# Mutating a minibinder against a TumE family protein

The target was a bacterial toxin-antitoxin system protein of the TumE family.

Target sequence: MKNWARCGMLIDLIEQYSAIVQSWTVTNFDREGEDFRLKAQIIFVDGSQLRIRQMVIDGRLLKYAYQWQTQEGDLIIRWDNATHWPEVATFPHHKHVARNQDVTVMPSRGAELALVLEEIALSIKIPPDTHRDEF

Starting binder sequence: MSKKNKKLEKKLKKLAKKYNIELFITDRAYFLDAPDENDPDEAGITIRKYKDGARVVIEDPPLIDYEFSSLSSAFKFAMEVIEKHEKKKAARR

In silico complex, binder last:
Amino acid sequence: MKNWARCGMLIDLIEQYSAIVQSWTVTNFDREGEDFRLKAQIIFVDGSQLRIRQMVIDGRLLKYAYQWQTQEGDLIIRWDNATHWPEVATFPHHKHVARNQDVTVMPSRGAELALVLEEIALSIKIPPDTHRDEF
Amino acid sequence: MSKKNKKLEKKLKKLAKKYNIELFITDRAYFLDAPDENDPDEAGITIRKYKDGARVVIEDPPLIDYEFSSLSSAFKFAMEVIEKHEKKKAARR
């Protein structure tokens, strides 16, 4: 399997969510065989940022951290699989959600970046239902 | 694997546990991952084994790759890097 496909998967996802993406960068990509580490950043149209970190060993995603933060760098949501939260039902997957200066650890739908982008997209903008306005 | 390298591997495991660093071991490499909820850019470290040496890859911007003629030298270097970084983190907080 060619490792260039891993960057292509990220690019395809970014294109799918192009309506909310202002810019993006792959900051680090280190590959040997079927092992790689990836760091990337997406800047959204509202100025917020998603910092993406992945570690793949033997072609399998073993570690990830996705941190959505304001333009100023304040945490909004962080999705990761660090093994520090065994009480969470989706262990090791969890998310840190910032609310009113508190951070709460909650269940997470896992490592799929597409699900993370879906969650961000819903939060940034309400999907239009323009046909409902016609009656 | 040599007796010296087994001892250094045990030290690496202890150091990783001390700083809450996740360590993955394969026949090819040691992967260290230090997630920090306060620093999304926290660097990872990879110690790669080769027949005639080893490499330590540090995933700080920029990504830096250090070559060593032995695995034991790579272990020692990686552990020094970890200690230095953890000291800096403690001093900044």
């Amino acid at each position: 399997m060619k490792n260039w496909a891993r960057c292509g998967m990220l690019i395809d996802l970014i294109e799918q969510y192009s309506a909310i993406v202002q810019s993006w960068t792959v900051t680090n990509f280190d590959r040997e065989g079927e092992d790689f580490r990836l760091k990337a950043q997406i800047i959204f149209v509202d100025g917020s940022q998603l910092r993406i970190r992945q570690m793949v060993i033997d072609g399998r995603l073993l570690k990830y951290a996705y941190q959505w933060q304001t333009q100023e760098g304040d945490l909004i949501i962080r999705w990761d699989n660090a093994t520090h939260w065994p009480e969470v039902a989706t262990f090791p997957h969890h998310k840190h959600v910032a609310r009113n200066q508190d951070v709460t650890v909650m269940p997470s739908r896992g490592a799929e970046l597409a699900l993370v982008l879906e969650e961000i997209a819903l939060s940034i903008k309400i999907p239009p239902d323009t046909h409902r306005d016609e009656f | 694997m040599s007796k010296k390298n087994k001892k250094l591997e045990k030290k690496l495991k202890k150091l990783a546990k001390k700083y809450n660093i996740e360590l993955f071991i394969t026949d090819r490499a040691y992967f260290l991952d230090a997630p920090d909820e306060n620093d999304p850019d926290e660097a990872g470290i990879t110690i790669r084994k080769y027949k005639d040496g080893a490499r330590v890859v540090i995933e700080d911007p920029p990504l830096i790759d250090y070559e060593f003629s032995s695995l034991s030298s790579a272990f020692k270097f990686a552990m020094e890097v970890i200690e230095k970084h953890e000291k800096k983190k403690a001093a900044r907080r």

All structures and mutational effects described here were inferred from computer predictions, and none was measured.

Trial 1. For the binder mutations Phe31 to Asp, Pro35 to Gln and Glu59 to Tyr, computed binding was weaker than for the starting design, which remained the current lead. Phe31, in the binder's second strand, had rested against target Asp35, Met55 and Ile57. Asp kept only Met55 and paired with target Arg37, which lost its bonds to binder Leu32 and Asp33. Gln35 and Tyr59 added hydrogen bonds, but these apparently could not make up for the disruption.

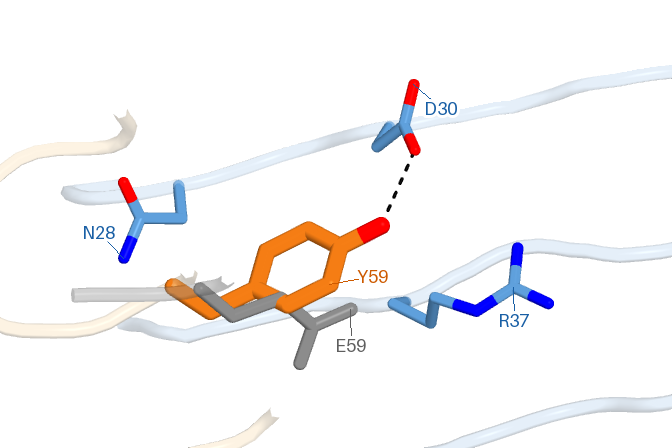
Glu59 to Tyr near target Asn28, Asp30 and Arg37, with the old side chain gray, the new one orange and target residues blue. Throughout, dashed lines are the polar contacts of just the one model drawn; the discussion ignores those that don't recur across predictions.

Trial 2. The variant with Arg28 to Tyr and Glu59 to Asp brought no predicted gain or loss and was not kept. Arg28, in a binder loop, had formed salt bridges with target Asp35 and Asp58, and Tyr hydrogen-bonded to the same pair, suggesting that a neutral donor could serve. In the fourth strand, the shorter Asp59 gave up a salt bridge to target Arg37 but hydrogen-bonded to target Asn28.

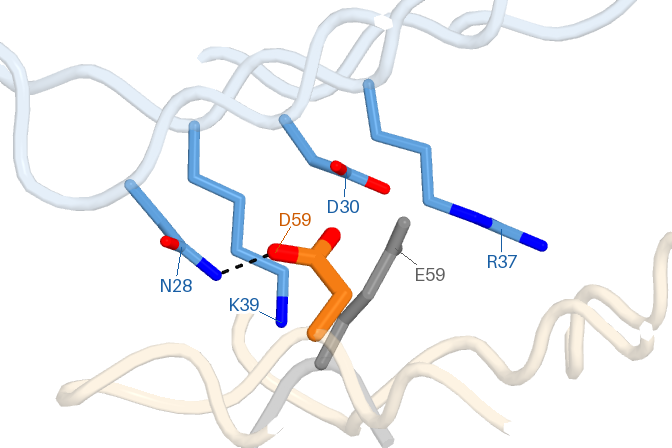
Glu59 to Asp, with target Asn28, Asp30, Arg37 and Lys39.

Trial 3. Against the current lead, Glu22 to Tyr with Arg28 to His was predicted to bind worse. In the binder's first strand, Tyr22 still touched target Lys63 but lacked the glutamate's salt bridge to it and hydrogen bond to target Thr83. His28, shorter than arginine, held no lasting contact with the target. Either loss could have been responsible.

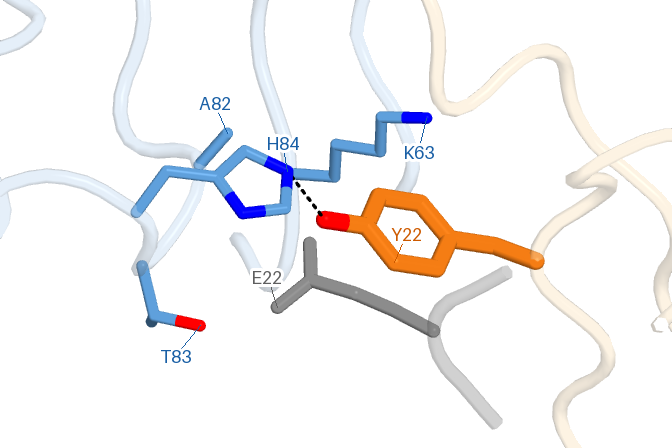
Glu22 to Tyr, with target Lys63, Ala82, Thr83 and His84.

Trial 4. With Arg28 to Lys, Glu37 to Tyr and Glu59 to Ser, the modelled grip on the target was looser than before. Lys28 preserved the positive charge but lost the salt bridges to target Asp35 and Asp58. Binder Glu37 had lain against target Arg78 and His96, whereas Tyr only grazed Arg78. Ser59 retained just a backbone hydrogen bond to target Lys39, so every mutated site had given something up.

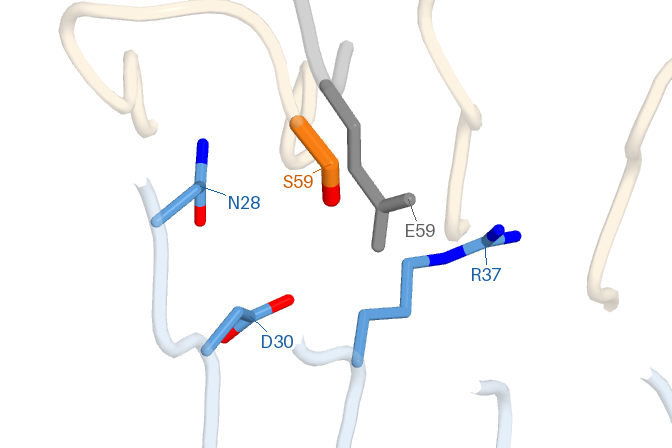
Glu59 to Ser, with target Asn28, Asp30 and Arg37.

Trial 5. Binding was evaluated for Phe31 to Asp, Pro40 to Ser and Glu59 to Trp, which together hurt it in the prediction. As in trial 1, Asp31 paired with target Arg37, binder Leu32 and Asp33 lost their bonds to that arginine, and binder Phe24 left target Ile57. Ser40 lost the proline's contact with target Arg51 and Gln67. Trp59 spread across target Asn28, Phe29, Asp30 and Arg37, but this did not rescue the variant.

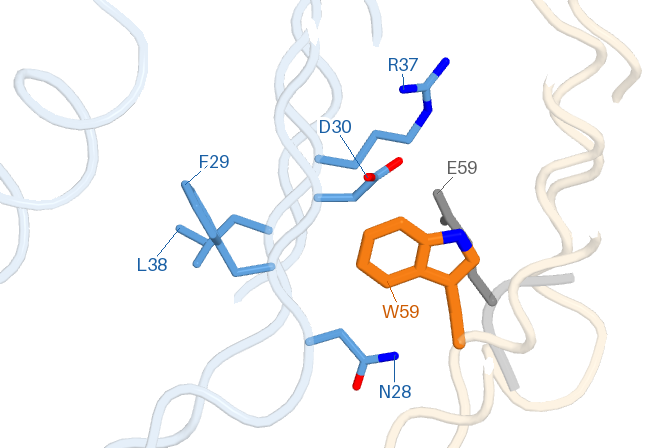
Glu59 to Trp, with target Asn28, Phe29, Asp30, Arg37 and Leu38.

Trial 6. On making Leu32 to Ala and Ala34 to Val, predicted binding stayed put, and so did the current lead. Binder residue 32 met target Arg37 through a backbone hydrogen bond, which alanine made just as leucine had. Binder Ala34, in the same strand, had only brushed target Arg53, so little was lost when valine made no lasting contact.

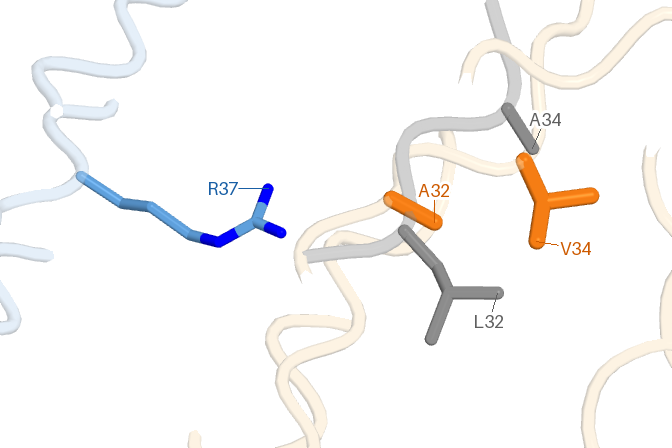
Leu32 to Ala and Ala34 to Val, with target Arg37.

Trial 7. Computed binding was tighter for Glu42 to Gly with Glu59 to Gln, and this variant became the current lead. Binder Glu59 had paired with target Arg37 but sat close to the like-charged target Asp30. Gln removed that repulsion, still hydrogen-bonded to Arg37 and also touched target Asn28. Losing the charge had not sufficed in the Tyr, Ser and Trp variants, so glutamine's shape and amide may have mattered too. Gly42, in a binder loop, kept a backbone hydrogen bond to target Arg53 and added one to target Lys39, so the credit could not be divided.

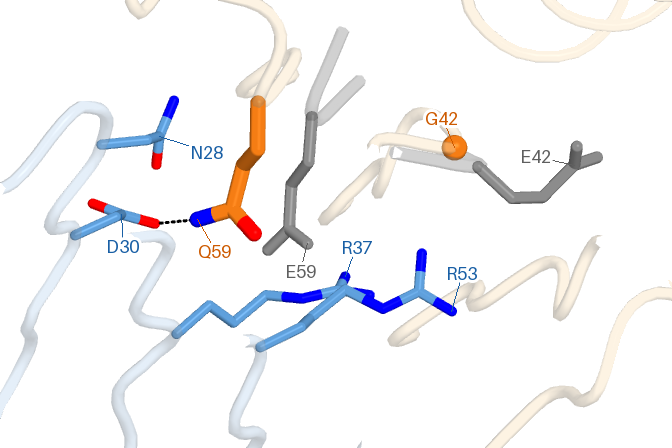
Glu59 to Gln and Glu42 to Gly, with target Asn28, Asp30, Arg37 and Arg53.

Trial 8. The variant with Glu22 to Arg, Asp36 to Glu and Gln59 to Met was predicted to bind far worse and was dropped. Arg22 put a positive charge where glutamate had paired with target Lys63, and binder Phe24 also lost touch with that lysine. Met59 stayed against target Asn28 and Arg37 but lacked the amide's hydrogen bond. These losses plausibly outweighed a new salt bridge from Glu36 to target Arg78.

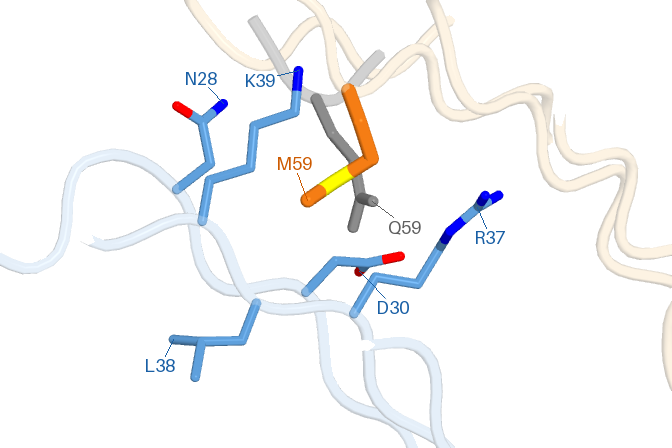
Gln59 to Met, with target Asn28, Asp30, Arg37, Leu38 and Lys39.

Trial 9. Compared with the current lead, Leu32 to Gln with Asp33 to Asn came out far worse in the prediction, and the binder could not be placed reliably. In the lead, binder Leu32 had made its backbone bond to target Arg37, while binder Asp33 lay at the fringe of target Arg37, Arg53 and Lys63. Removing an acid from such basic surroundings may have been costly, but those light contacts did not explain so large a drop.

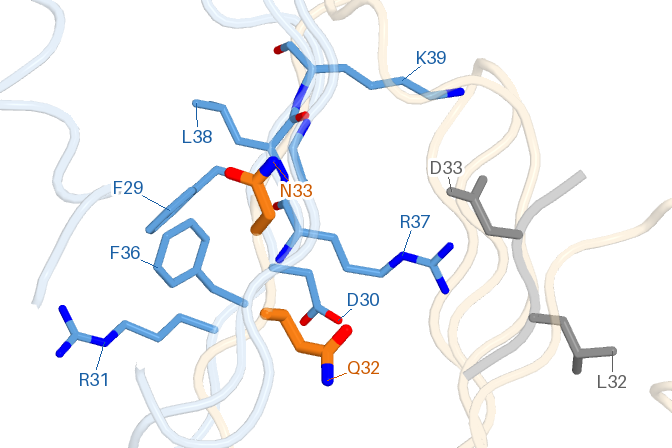
Asp33 to Asn and Leu32 to Gln, laid onto the earlier design's pose, with target residues including Asp30, Arg37 and Lys39.

Trial 10. With Phe31 to Arg, Arg48 to His and Arg55 to Trp, the predicted grip was much looser, and no dependable binding arrangement emerged. Binder Phe31 had covered target Asp35 and Ile57, and Arg48, in the third strand, had formed salt bridges with target Asp30 and Glu32. Binder Arg55 had made no lasting contact. Losing a ring from a partly nonpolar surface and positive charge from beside an acidic one were both possible causes.

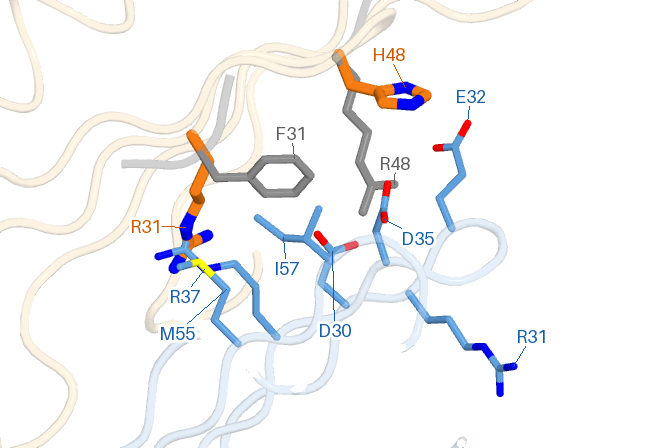
Phe31 to Arg and Arg48 to His, laid onto the earlier design's pose, with target residues including Asp30, Glu32, Asp35 and Ile57.

Trial 11. When binding was evaluated for Ala43 to Leu, Arg48 to Tyr and Asp60 to Gly, the set was predicted to help, and it became the current lead. Tyr48 hydrogen-bonded to target Asp30 and lay against target Glu32, while binder Arg55 took over the salt bridges to both. The acidic patch thus gained a ring without losing a positive partner. Leu43 and Gly60 added backbone hydrogen bonds to target Arg53 and Lys39, respectively, as binder Gly42 lost its own. No single mutation could be credited.

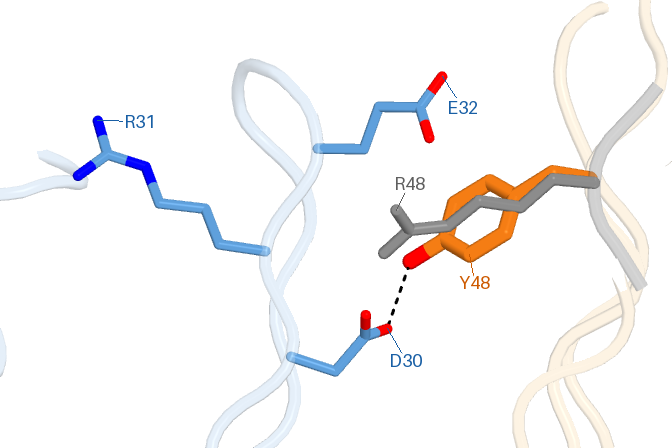
Arg48 to Tyr, with target Asp30, Arg31 and Glu32.

Trial 12. On making Pro35 to Val, Pro62 to Gly and Ile64 to Lys, predicted binding went up, and all were carried into the current lead. None of the original residues had held a steady contact. Val35 now skimmed target Arg53, Ala65, Arg78 and His84, Gly62 skimmed target Asn28, and Lys64 stayed clear. Replacing the loop prolines may have let neighbours settle, since binder Gln59 gained a hydrogen bond to target Asn28 and binder Leu63 met target Asp30. The contacts explained the gain only in part.

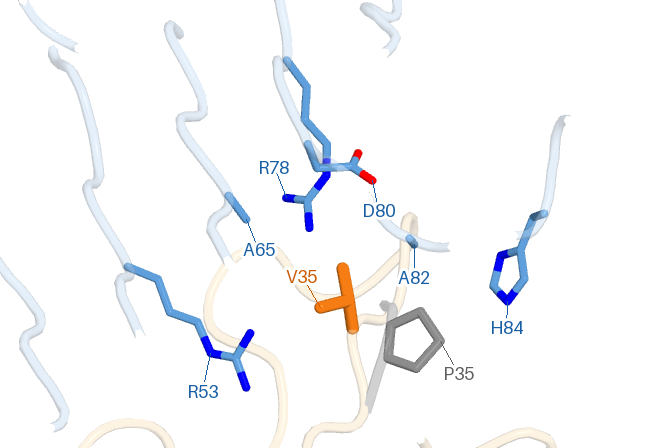
Pro35 to Val, with target Arg53, Ala65, Arg78, Asp80, Ala82 and His84.

Trial 13. For Phe24 to Leu with Asp36 to Glu, computed binding was far weaker. Phe24, in the binder's first strand, had spanned target Met55, Ile57, Leu62 and Lys63, whereas leucine reached only Ile57. Binder Asn20 also lost its hydrogen bond to target His84, while Glu36 gained a backbone bond to target Arg78. Poorer coverage of the hydrophobic patch was the likeliest cause, though it was not isolated.

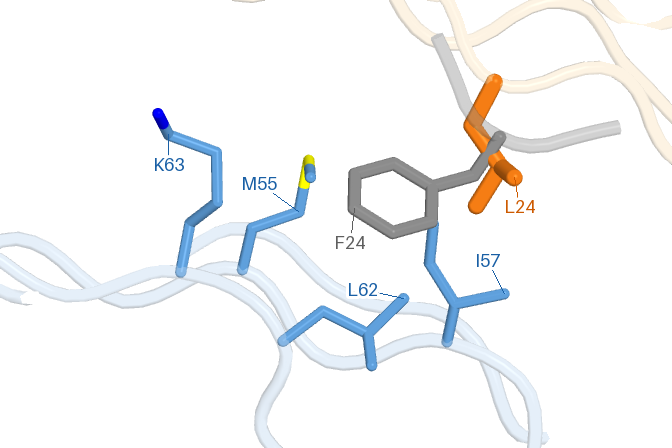
Phe24 to Leu, with target Met55, Ile57, Leu62 and Lys63.

Trial 14. The variant with Leu32 to Phe, Asp39 to Leu and Leu63 to Ile was dropped, as it was predicted to bind worse. Phe32 kept the backbone bond to target Arg37, Leu39 grazed target Arg78 as aspartate had, and Ile63 still sat against target Asn28 and Asp30. These unchanged contacts did not account for the result.

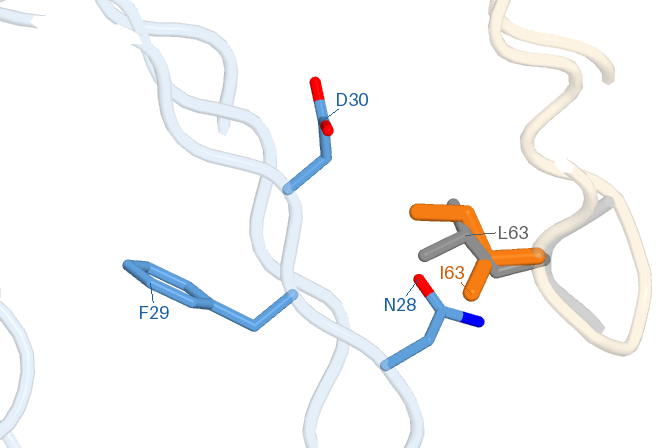
Leu63 to Ile, with target Asn28, Phe29 and Asp30.

Trial 15. Against the current lead, the combination of Phe31 to His, Asp33 to Glu and Tyr50 to Asn was predicted to be about equivalent, and it was not adopted. His31 covered target Asp35, Met55 and Ile57 as phenylalanine had, and Glu33 preserved the salt bridges to target Arg37 and Arg53. Keeping a ring and an acid seemed sufficient at these sites. Asn50 lost the tyrosine's hold on target Glu32, a contact that was either dispensable or offset elsewhere.

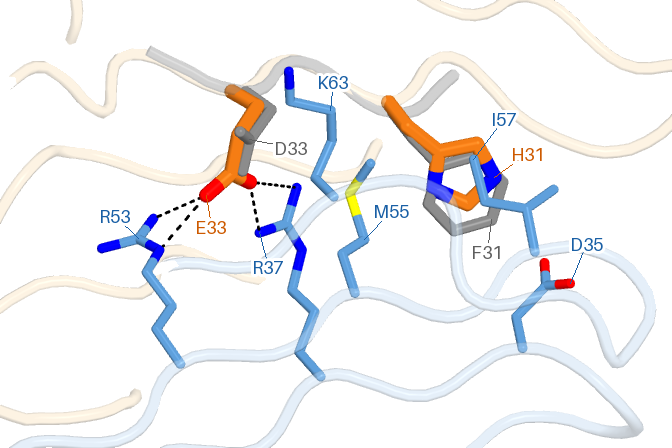
Asp33 to Glu and Phe31 to His, with target Asp35, Arg37, Arg53, Met55, Ile57 and Lys63.

Trial 16. With Ile45 to Phe and Tyr48 to Leu, the modelled grip was far looser, and the binder's position became uncertain. Leucine could not supply the hydrogen bond that binder Tyr48 had made to target Asp30. Binder Ile45 had bonded through its backbone to target Arg37, and a bulkier side chain may have disturbed that strand. Without a trustworthy structure, both explanations remained tentative.

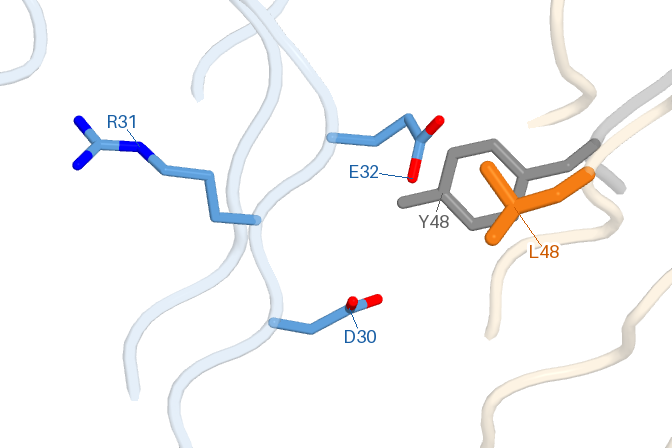
Tyr48 to Leu, with target Asp30, Arg31 and Glu32.

Trial 17. Binding was evaluated for Asp41 to Pro, Val57 to Ile and Gln59 to Met, which were predicted to hurt it greatly. Binder Asp41 had formed a salt bridge with target Arg51 and a backbone bond to target Lys39. Proline, which has neither a charge nor a backbone NH, lost both. Met59 gave up the hydrogen bond to target Asn28, while Ile57 touched target Asp30 as valine had. The lost polar bonds were the more likely cause.

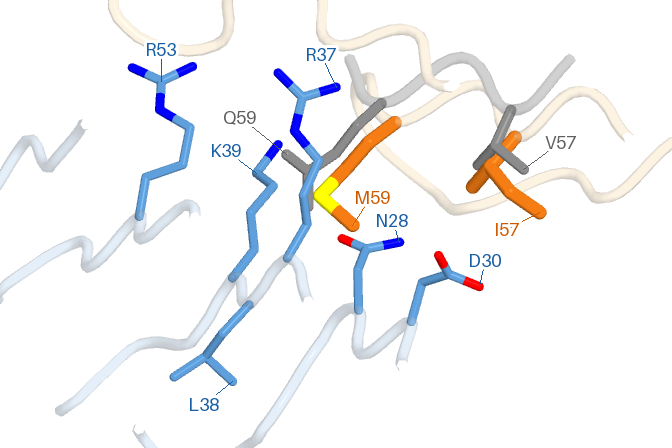
Gln59 to Met and Val57 to Ile, with target residues including Asn28, Asp30, Arg37 and Lys39.

Trial 18. On making Arg28 to Lys and Asp36 to Glu, predicted binding went down. As in trial 4, Lys28 failed to hold target Asp35 and Asp58, perhaps because it lacked the reach of arginine or tyrosine. Glu36 again made a backbone bond to target Arg78, but every variant containing it had fared worse, so it could have shared the blame.

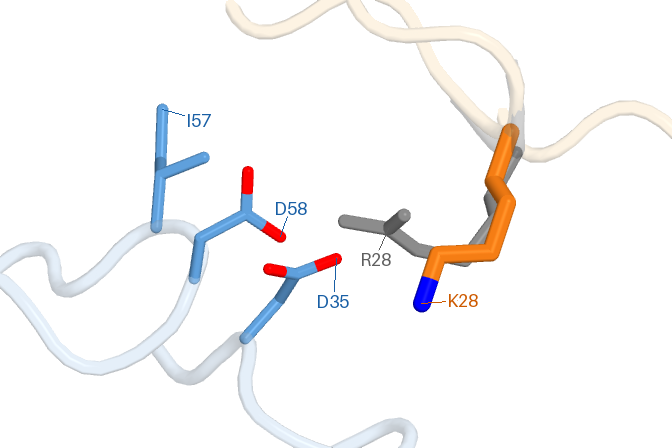
Arg28 to Lys, with target Asp35, Ile57 and Asp58.

Trial 19. Computed binding was far weaker for Phe24 to Met, Asp39 to Ser and Leu43 to Glu. Like leucine before it, Met24 touched only target Ile57, leaving Met55, Leu62 and Lys63. Ser39 still grazed target Arg78 and Glu43 kept the backbone bond to target Arg53, although binder Arg55 lost its salt bridge to target Asp30. The repeated pattern suggested that position 24 needed the broad face of an aromatic ring.

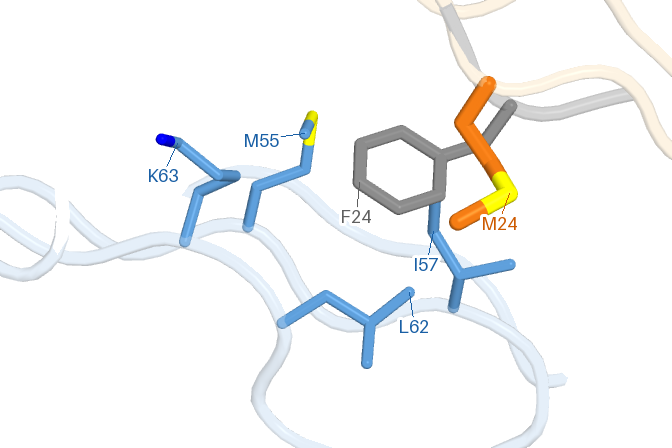
Phe24 to Met, with target Met55, Ile57, Leu62 and Lys63.

The best design overall came from trial 12 and combined the mutations of trials 7, 11 and 12. Its interface was modelled with confidence, and it was predicted to bind far better than the starting design.

Final binder sequence: MSKKNKKLEKKLKKLAKKYNIELFITDRAYFLDAVDENDPDGLGITIYKYKDGARVVIQGPGLKDYEFSSLSSAFKFAMEVIEKHEKKKAARR

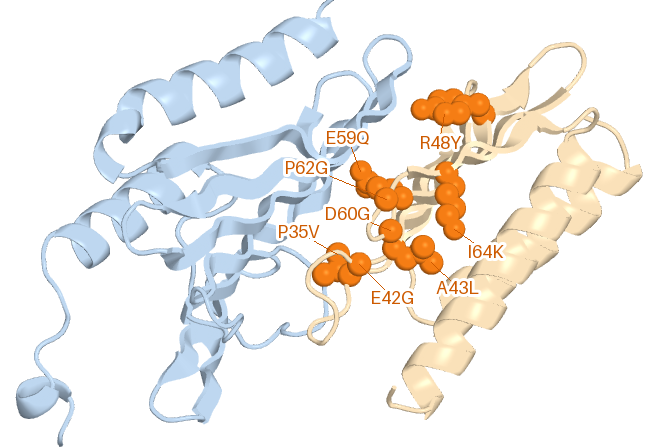
The whole final complex, with the target pale blue, the binder pale orange and side chains that differ from the start as orange spheres.

The predictions favored a binder that matched each patch of the target's strands, although no mutation was tested alone. The hydrophobic patch around target Met55, Ile57 and Leu62 called for rings: Phe at binder position 24, and Phe or His at 31. The target's acidic residues called for long hydrogen-bond donors, with binder Arg28 (or Tyr) facing Asp35 and Asp58, and binder Tyr48 and Arg55 facing Asp30 and Glu32. Its basic residues suited acids, with binder Glu22 at Lys63, Asp33 (or Glu) at Arg37 and Arg53, and Asp41 at Arg51.

Where the target's charges met, near Asp30 and Arg37, the predictions favored a neutral, polar Gln at binder position 59. Backbone hydrogen bonds from binder positions 32, 41, 43, 45 and 60 to target Arg37, Lys39 and Arg53 completed the interface, and the best design had replaced the loop prolines at 35 and 62. The predictions argued against binders with Leu or Met at 24, a charge at 31, Lys or His at 28, Leu or His at 48, or Met at 59, and against giving up the acids at 22, 33 and 41.